The binder covers a mostly helical surface of a STAS domain-containing protein, where a greasy patch is bordered by loops and charged side chains. Structures and outcomes here are all computed, and none comes from a binding measurement.

Target sequence: MVQYLNQQLVVSGKIDFENAEQQYQAGLAIIKKQQSFPLVVDLTELEHGSTLALAVLVQWLRETPKNTGLHFKNVPEKMLKIIQACHLQDDLQMI

Starting binder: MSELLEELYSYPRKMLLEIFDNRRYSKRWIEEFDELMDRMVEAIEEEDEEELRELMKEFEELEKQ

Predicted structure:
């Protein structure tokens, strides 16, 4: 589930093949309403930091000014390892 | 090891960035890609050069699908 709470994009549950497009579009709608960046993306409740979940986060990031408009908080350990393996740590601002 | 790792990074990074561009990838493809990523993370941590070379071939084959 993707929600706008406390001026943050909050991601909860899991992102899988069946819901990825739906979750992507929900987050994109929130991002497109932003008048200023960066927007904090809170991943505390994201379940199973999968490769598909990471692809969604990266695609959201690419929709922001200069691909720099998102700051990611509480990145799951599995996802952090995937980020490092793909050399994405410089592209994804993690706080 | 460094030359091998540099070549390997380009495949999964590129493929990950393209998932939403093409949207033609099946559930099976996504599941195989995730499995290869898990193996790559483990192989990097163990410095398993033979596994990394095998993974490069498997990423290439998956990308061609």
């Amino acid at each position: 589930m993707v929600q706008y709470l406390n001026q943050q994009l909050v991601v909860s549950g899991k992102i899988d093949f069946e819901n990825a497009e739906q979750q992507y579009q929900a987050g994109l709608a929130i991002i497109k309403k932003q008048q200023s960046f960066p927007l904090v993306v809170d991943l505390t409740e994201l379940e199973h930091g999968s490769t598909l979940a990471l692809a969604v986060l990266v695609q959201w990031l690419r929709e922001t000014p200069k691909n720099t408009g998102l700051h990611f908080k509480n990145v799951p350990e599995k996802m952090l390892k995937i980020i490092q393996a793909c050399h994405l740590q410089d592209d994804l601002q993690m706080i | 090891m460094s030359e091998l790792l540099e070549e390997l990074y380009s495949y999964p990074r590129k493929m990950l960035l393209e998932i939403f561009d093409n949207r033609r990838y099946s559930k099976r493809w996504i599941e195989e890609f995730d499995e290869l990523m898990d193996r790559m993370v483990e192989a990097i941590e163990e410095e398993d050069e033979e596994e990394l070379r095998e993974l490069m071939k498997e990423f290439e084959e998956l990308e061609k699908q």

The 65-residue binder meets this surface with a pair of helices. Helix 1 lies over target L54, A55 and V58, while helix 2 runs from target F17 past T51 to I82 and A85. Every substitution is in the binder, and each trial is compared with the parent sequence, meaning the best design so far.

### Trial 1

Q: How does L16W rate as a change to predicted binding?

A: Very harmful, most likely. Binder L16, in helix 1, rests on target L54, A55 and V58. Tryptophan keeps L54 and A55 but trades V58 for T51 and I82, while binder M37 loses its hold on target I82. The large ring probably crowds the space between the binder's helices.

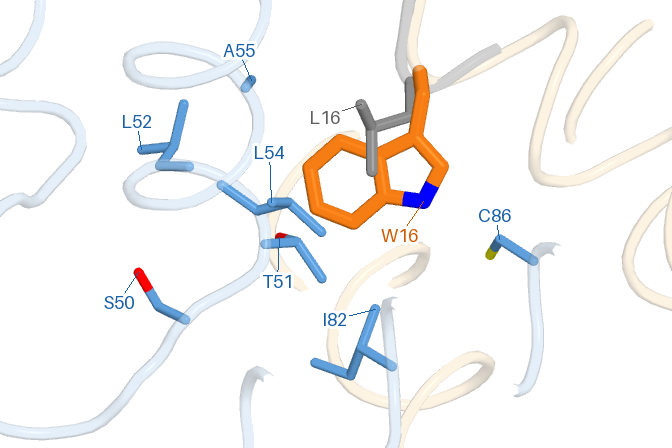
L16W near target T51, L54, A55 and I82, with the old side chain gray, the new one orange and target residues blue. The close-ups each come from a single predicted structure, whose polar contacts are dashed; the description keeps to bonds found in a majority of the models.

### Trial 2

Q: Quick question: does L16V+D34T make the binder bind better?

A: No, predicted binding stays about the same. Valine at 16 reaches only target A55. In helix 2, threonine at 34 still touches target T51 but gives up the aspartate's hydrogen bonds to it and the salt bridge to target K78. The contacts do not explain why these losses cost so little.

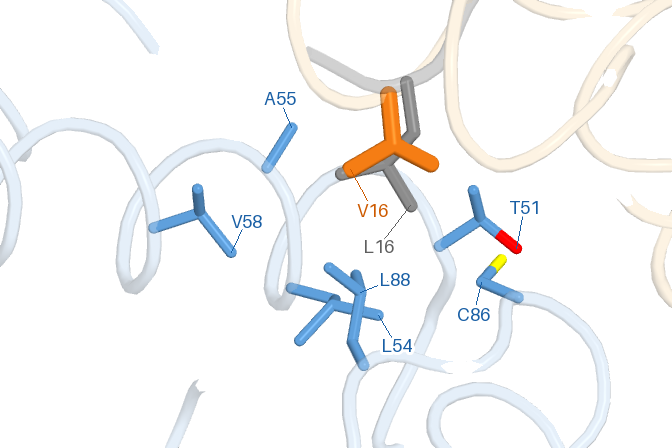
L16V beside target L54, A55 and V58.

### Trial 3

Q: Is binding lost with L16S+M37E?

A: Yes, predicted binding declines sharply. The binder can no longer be placed reliably, so its new contacts are unknown. In the parent sequence, L16 covers target L54, A55 and V58, and M37 in helix 2 covers target T51, I82 and C86. Polar side chains probably suit this greasy center poorly, though either substitution could be responsible.

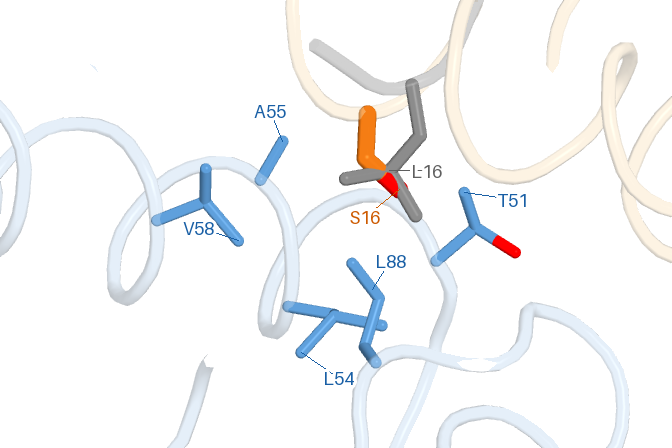
L16S with target L54, A55 and V58.

### Trial 4

Q: Up, down or flat: how does M40Q affect predicted binding?

A: Flat. Binder M40, in helix 2, leans on target A85, which glutamine only grazes. Binder Y9 picks up a contact with that alanine, while binder I30 and M37 each give up some packing. The methionine's contact seems dispensable, and the parent sequence is unchanged.

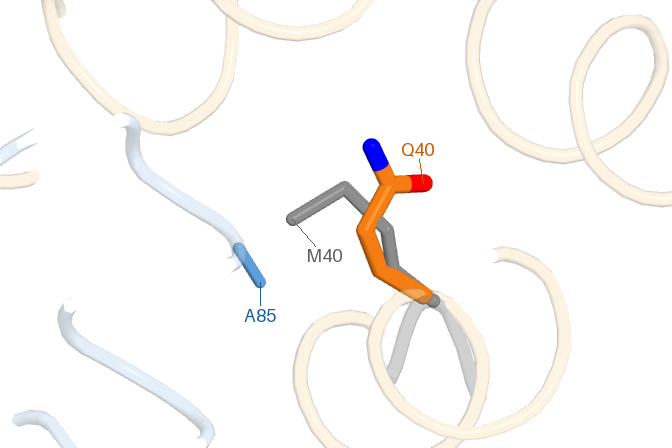
M40Q next to target A85.

### Trial 5

Q: How would you rate M40Q+E45M for predicted binding?

A: Harmful, most likely. Glutamine at 40 again hardly reaches target A85. Further along helix 2, binder E45 forms a salt bridge with target K81, whereas methionine finds no lasting partner. Since M40Q alone is about neutral, the lost charge pair is the likelier cause.

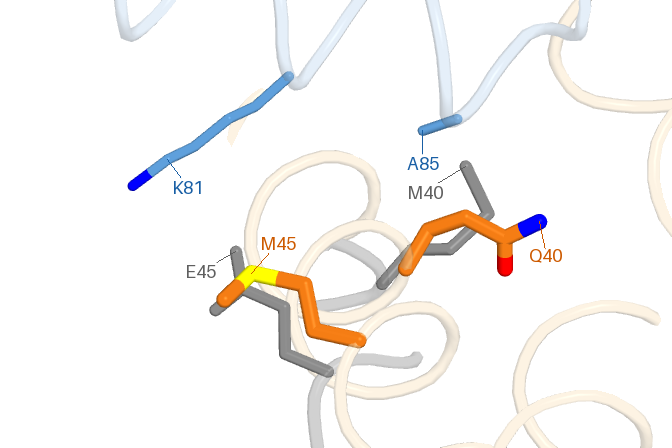
M40Q+E45M with target K81 and A85.

### Trial 6

Q: Does P12L+K27Q improve binding?

A: No, it is predicted to bind far worse. Leucine at 12, in helix 1, presses on target C86, which proline only brushes. Glutamine at 27, in helix 2, stays against target F17 but lacks the lysine's salt bridge to target E18. Binder L16 also leaves target V58, and binder M37 leaves target C86. Crowding and lost charge may both contribute.

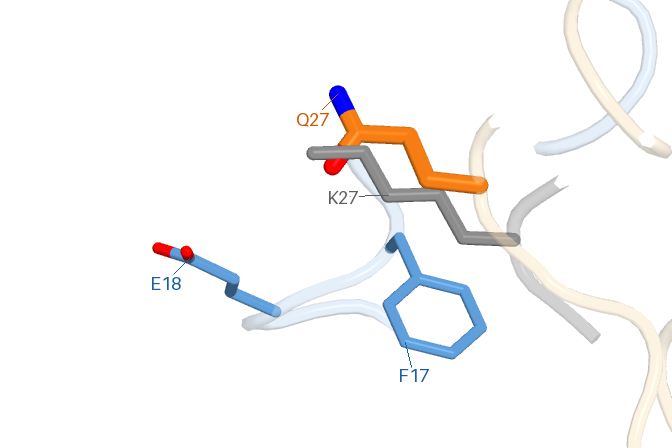
K27Q beside target F17 and E18.

### Trial 7

Q: Does K27V cost any binding?

A: Yes, predicted binding declines. Valine keeps the contact with target F17, but the salt bridge to target E18 disappears and nothing else shifts. Lysine apparently does double duty, laying its carbon chain against the ring and offering its charge to the glutamate. Neither valine nor glutamine can supply that charge.

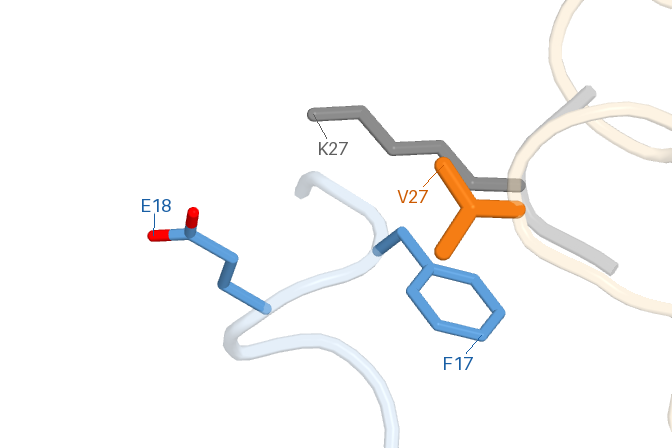
K27V with target F17 and E18.

### Trial 8

Q: Does predicted binding go up, go down or stay flat with D21E?

A: It stays flat. Binder D21, in helix 1, pairs with target R62, and glutamate makes the same salt bridge. The flexible arginine can probably accommodate either length of acidic side chain. The parent sequence keeps its aspartate.

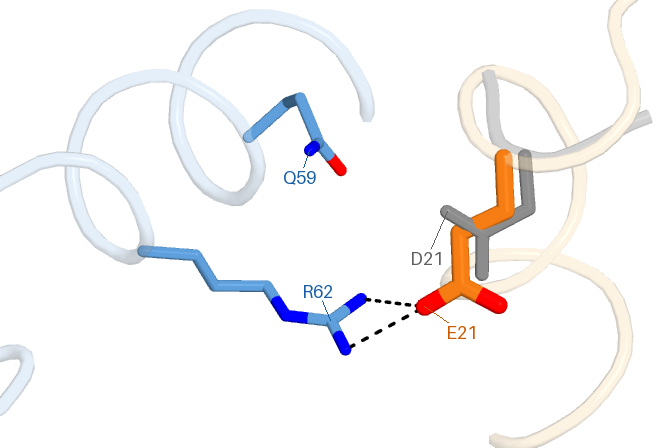
D21E near target Q59 and R62.

### Trial 9

Q: How does E18A rate as a modification to predicted binding?

A: Neutral, most likely. The binder's own E18, in helix 1, has no persistent contact with the target, and neither does alanine. Both residues sit comfortably in helices, which may be why the exchange matters so little.

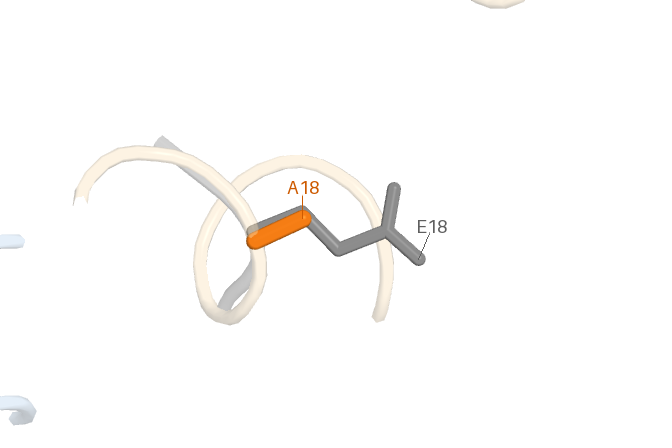
E18A in the binder, with no target residue near enough to be drawn.

### Trial 10

Q: Does M37V make the binder bind the target better?

A: Yes, predicted binding goes up. Methionine touches target T51, I82 and C86, and valine keeps T51 and I82 only. A compact hydrophobic side chain may let helix 2 settle more neatly, with less flexibility to give up on binding, although the contacts alone do not show why. M37V joins the parent sequence.

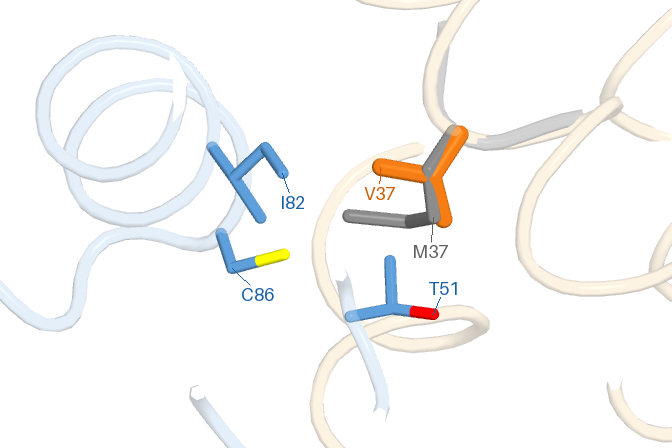
M37V among target T51, I82 and C86.

### Trial 11

Q: Is binding lost with F33Y?

A: Yes, the predicted loss is large. Either ring at this helix 2 position lies against target T51, but helix 1 loosens elsewhere. Binder Y9 leaves target C86, R13 loses its hydrogen bond to the backbone of target C86, and the backbone of binder L17 loses its bond to target R62. The added hydroxyl may be hard to bury without shifting the helices.

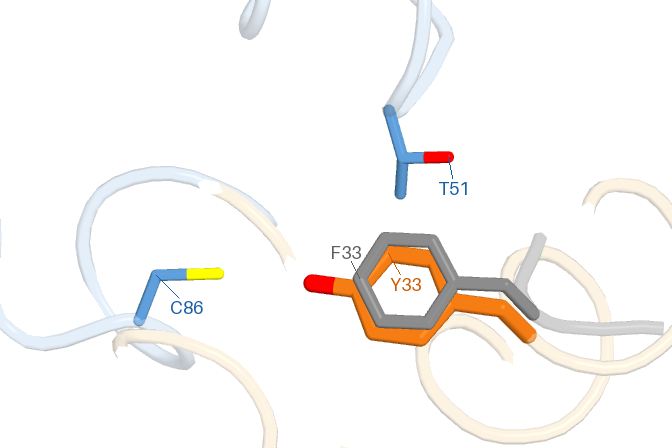
F33Y near target T51 and C86.

### Trial 12

Q: Up, down or flat: what is predicted for Y9R?

A: Down. Binder Y9, in helix 1, lies against target C86 and H87. Arginine turns to target A85 instead, touching it and hydrogen bonding to its backbone. Binder I19 also slips off target A55. The new bond apparently fails to make up for the lost packing, perhaps especially against the histidine.

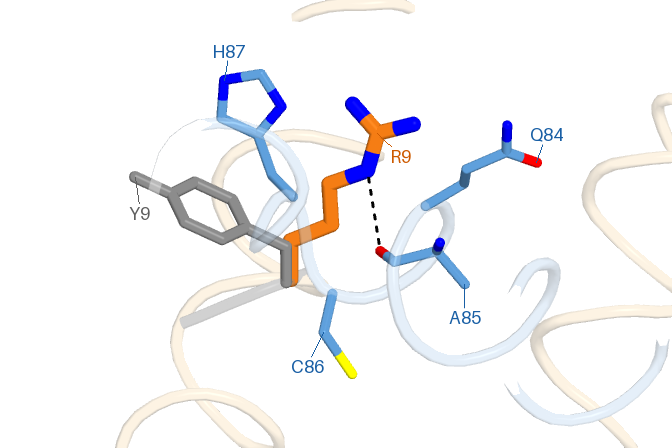
Y9R with target A85, C86 and H87.

### Trial 13

Q: How would you rate the predicted effect of R13W on binding?

A: Very harmful, most likely. Binder R13, in helix 1, hydrogen bonds to the backbone of target C86 and H87, touches target L88 and forms a salt bridge with target D91. Tryptophan offers only packing, on target V58 and L88. Exposed backbone carbonyls and an aspartate probably favor a positively charged hydrogen bond donor over a large ring.

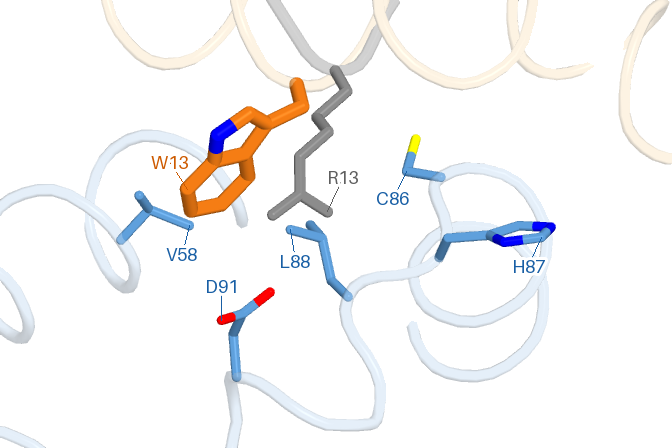
R13W among target V58, C86, H87, L88 and D91.

### Trial 14

Q: Quick question: does V41Q strengthen binding?

A: No, predicted binding is weaker. Binder V41, in helix 2, sits against target K81 and I82, while glutamine touches only K81. Binder Y9 and R13 also lose contacts with target C86. A polar amide is probably a poor match for an isoleucine and the carbon chain of a lysine.

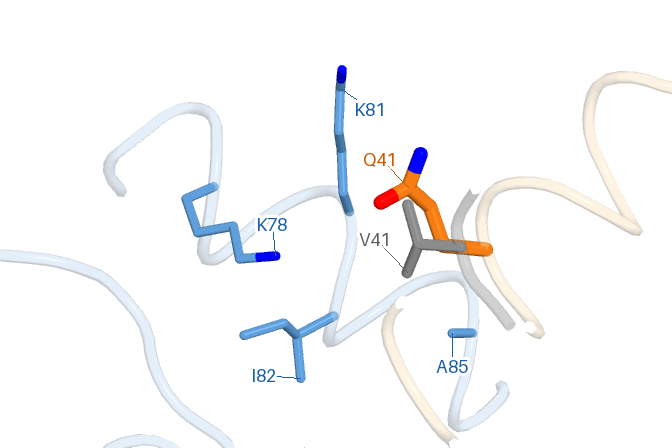
V41Q beside target K81 and I82.

### Trial 15

Q: Does Y9K weaken binding?

A: No, predicted binding improves. Lysine gives up the tyrosine's contact with target C86 but touches target A85 and, unlike arginine, stays against target H87. That may be the useful difference, since charge alone cannot explain their opposite outcomes. The gain comes even though binder R13 loses its hydrogen bond to target C86 and binder V41 leaves target I82. Y9K is carried forward alongside M37V.

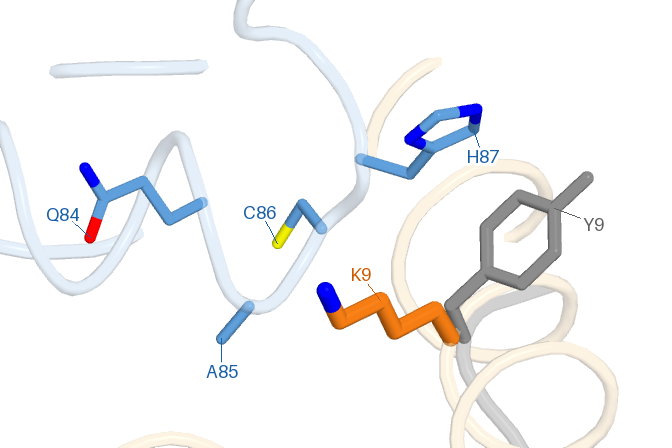
Y9K with target A85, C86 and H87.

### Trial 16

Q: Is predicted binding up, down or flat with D34N?

A: Flat. In the current parent sequence, D34 hydrogen bonds to both the side chain and backbone of target T51. Asparagine preserves those bonds and also nestles against the threonine. A negative charge seems unnecessary here, consistent with the earlier tolerance of D34T in combination. The aspartate stays.

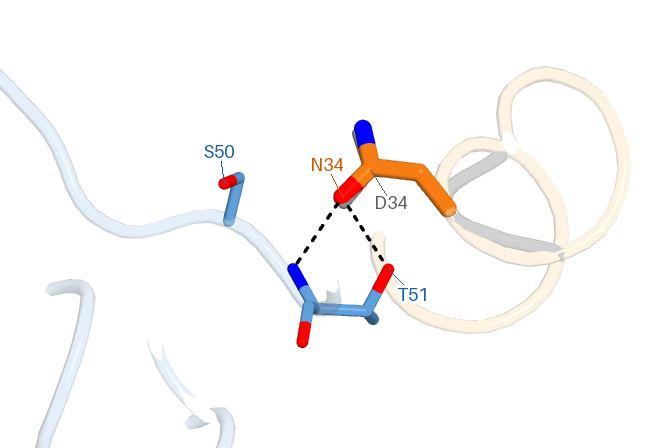
D34N near target S50 and T51.

### Trial 17

Q: How does I30L+I44L rate as a change to predicted binding?

A: Very harmful, most likely. Both positions lie in helix 2. Leucine at 30 keeps target F17 but loses target L52, while leucine at 44 still meets target A85. Binder R23 also loses its salt bridge with target E21. The altered branching at 30 may spoil the fit, but the substitutions are not tested separately.

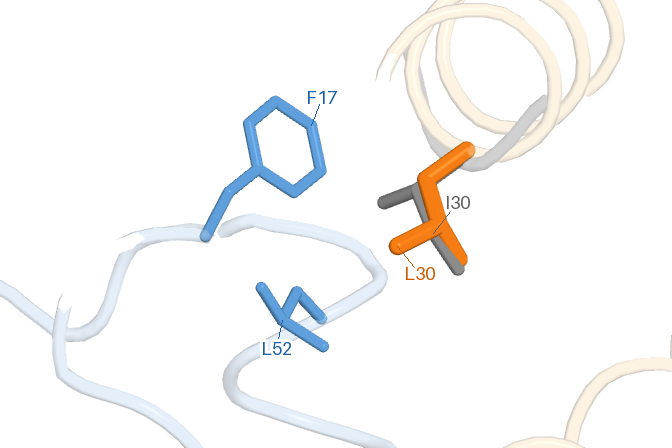
I30L beside target F17 and L52.

### Trial 18

Q: Does L8A+V41I give a better binder?

A: Yes, predicted binding goes up. Neither leucine nor alanine at 8, in helix 1, has a lasting target contact. Isoleucine at 41 keeps target K81 and reaches target I82, which valine misses in the current parent sequence. That extra hydrophobic reach is a plausible cause, though L8A could contribute indirectly. Both substitutions enter the parent sequence.

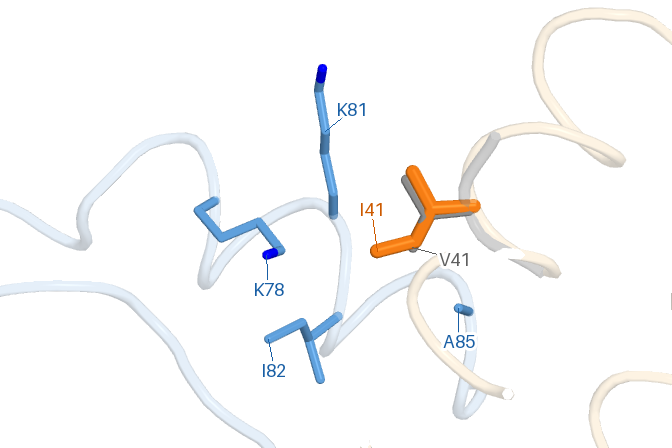
V41I with target K81 and I82.

### Trial 19

Q: Is binding lost with S26Y?

A: Yes, predicted binding falls steeply. Binder S26, in the loop between the helices, only skims target F17, and tyrosine does no more. Far away, binder K9 loses its contacts with target Q84, A85 and H87, although binder P12, R13 and L16 gain some nearby. The ring may distort the loop and shift helix 1, but its own contacts do not explain the drop.

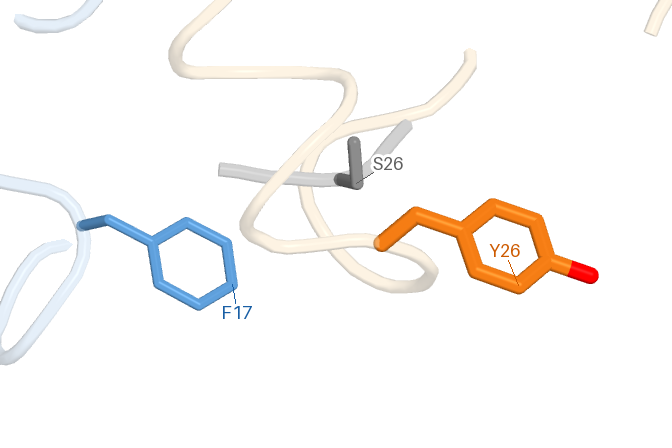
S26Y near target F17.

### The resulting design

The best design overall comes from trial 18. It carries L8A+Y9K+M37V+V41I and is predicted to bind far better than the starting binder, with a confidently modelled interface.

Final binder: MSELLEEAKSYPRKMLLEIFDNRRYSKRWIEEFDELVDRMIEAIEEEDEEELRELMKEFEELEKQ

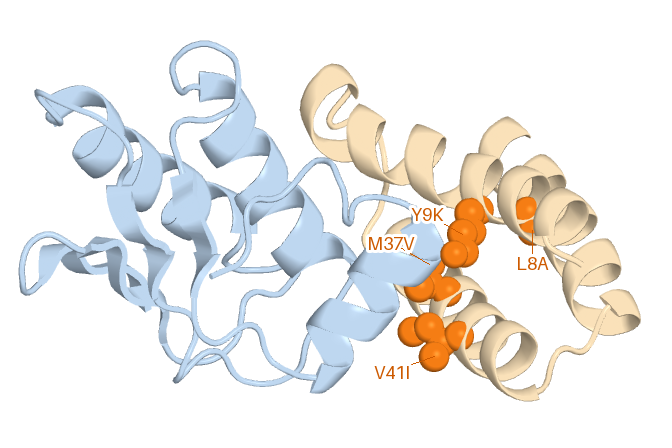
The whole final complex, with the target pale blue, the binder pale orange and side chains that differ from the start as orange spheres.

### What this target wants

In the center, the predictions favor hydrophobic side chains of modest size: binder L16 over target L54 and A55, V37 against target T51 and I82, and I41 against target K81 and I82. Binder F33 on target T51 and I30 on target F17 and L52 are best kept. Binder F20 spans target Y24, A55, V56 and Q59, though no trial tests it.

Around the rim, they favor complementary charges: binder R13 with target D91, K27 with target E18, and E45 with target K81. At binder position 9, lysine does better than tyrosine or arginine, lying against target A85 and H87 and bonding to the backbone of Q84. There is more freedom at binder positions 18 and 40, while 21 accepts either acid and 34 accepts aspartate or asparagine.

The predictions argue against tryptophan at binder positions 13 and 16, tyrosine at 26 and 33, glutamine at 41, polar residues at 16 and 37 together, and removing the charge at 27 or 45. They favor a close fit in the center, with charged partners preserved around it.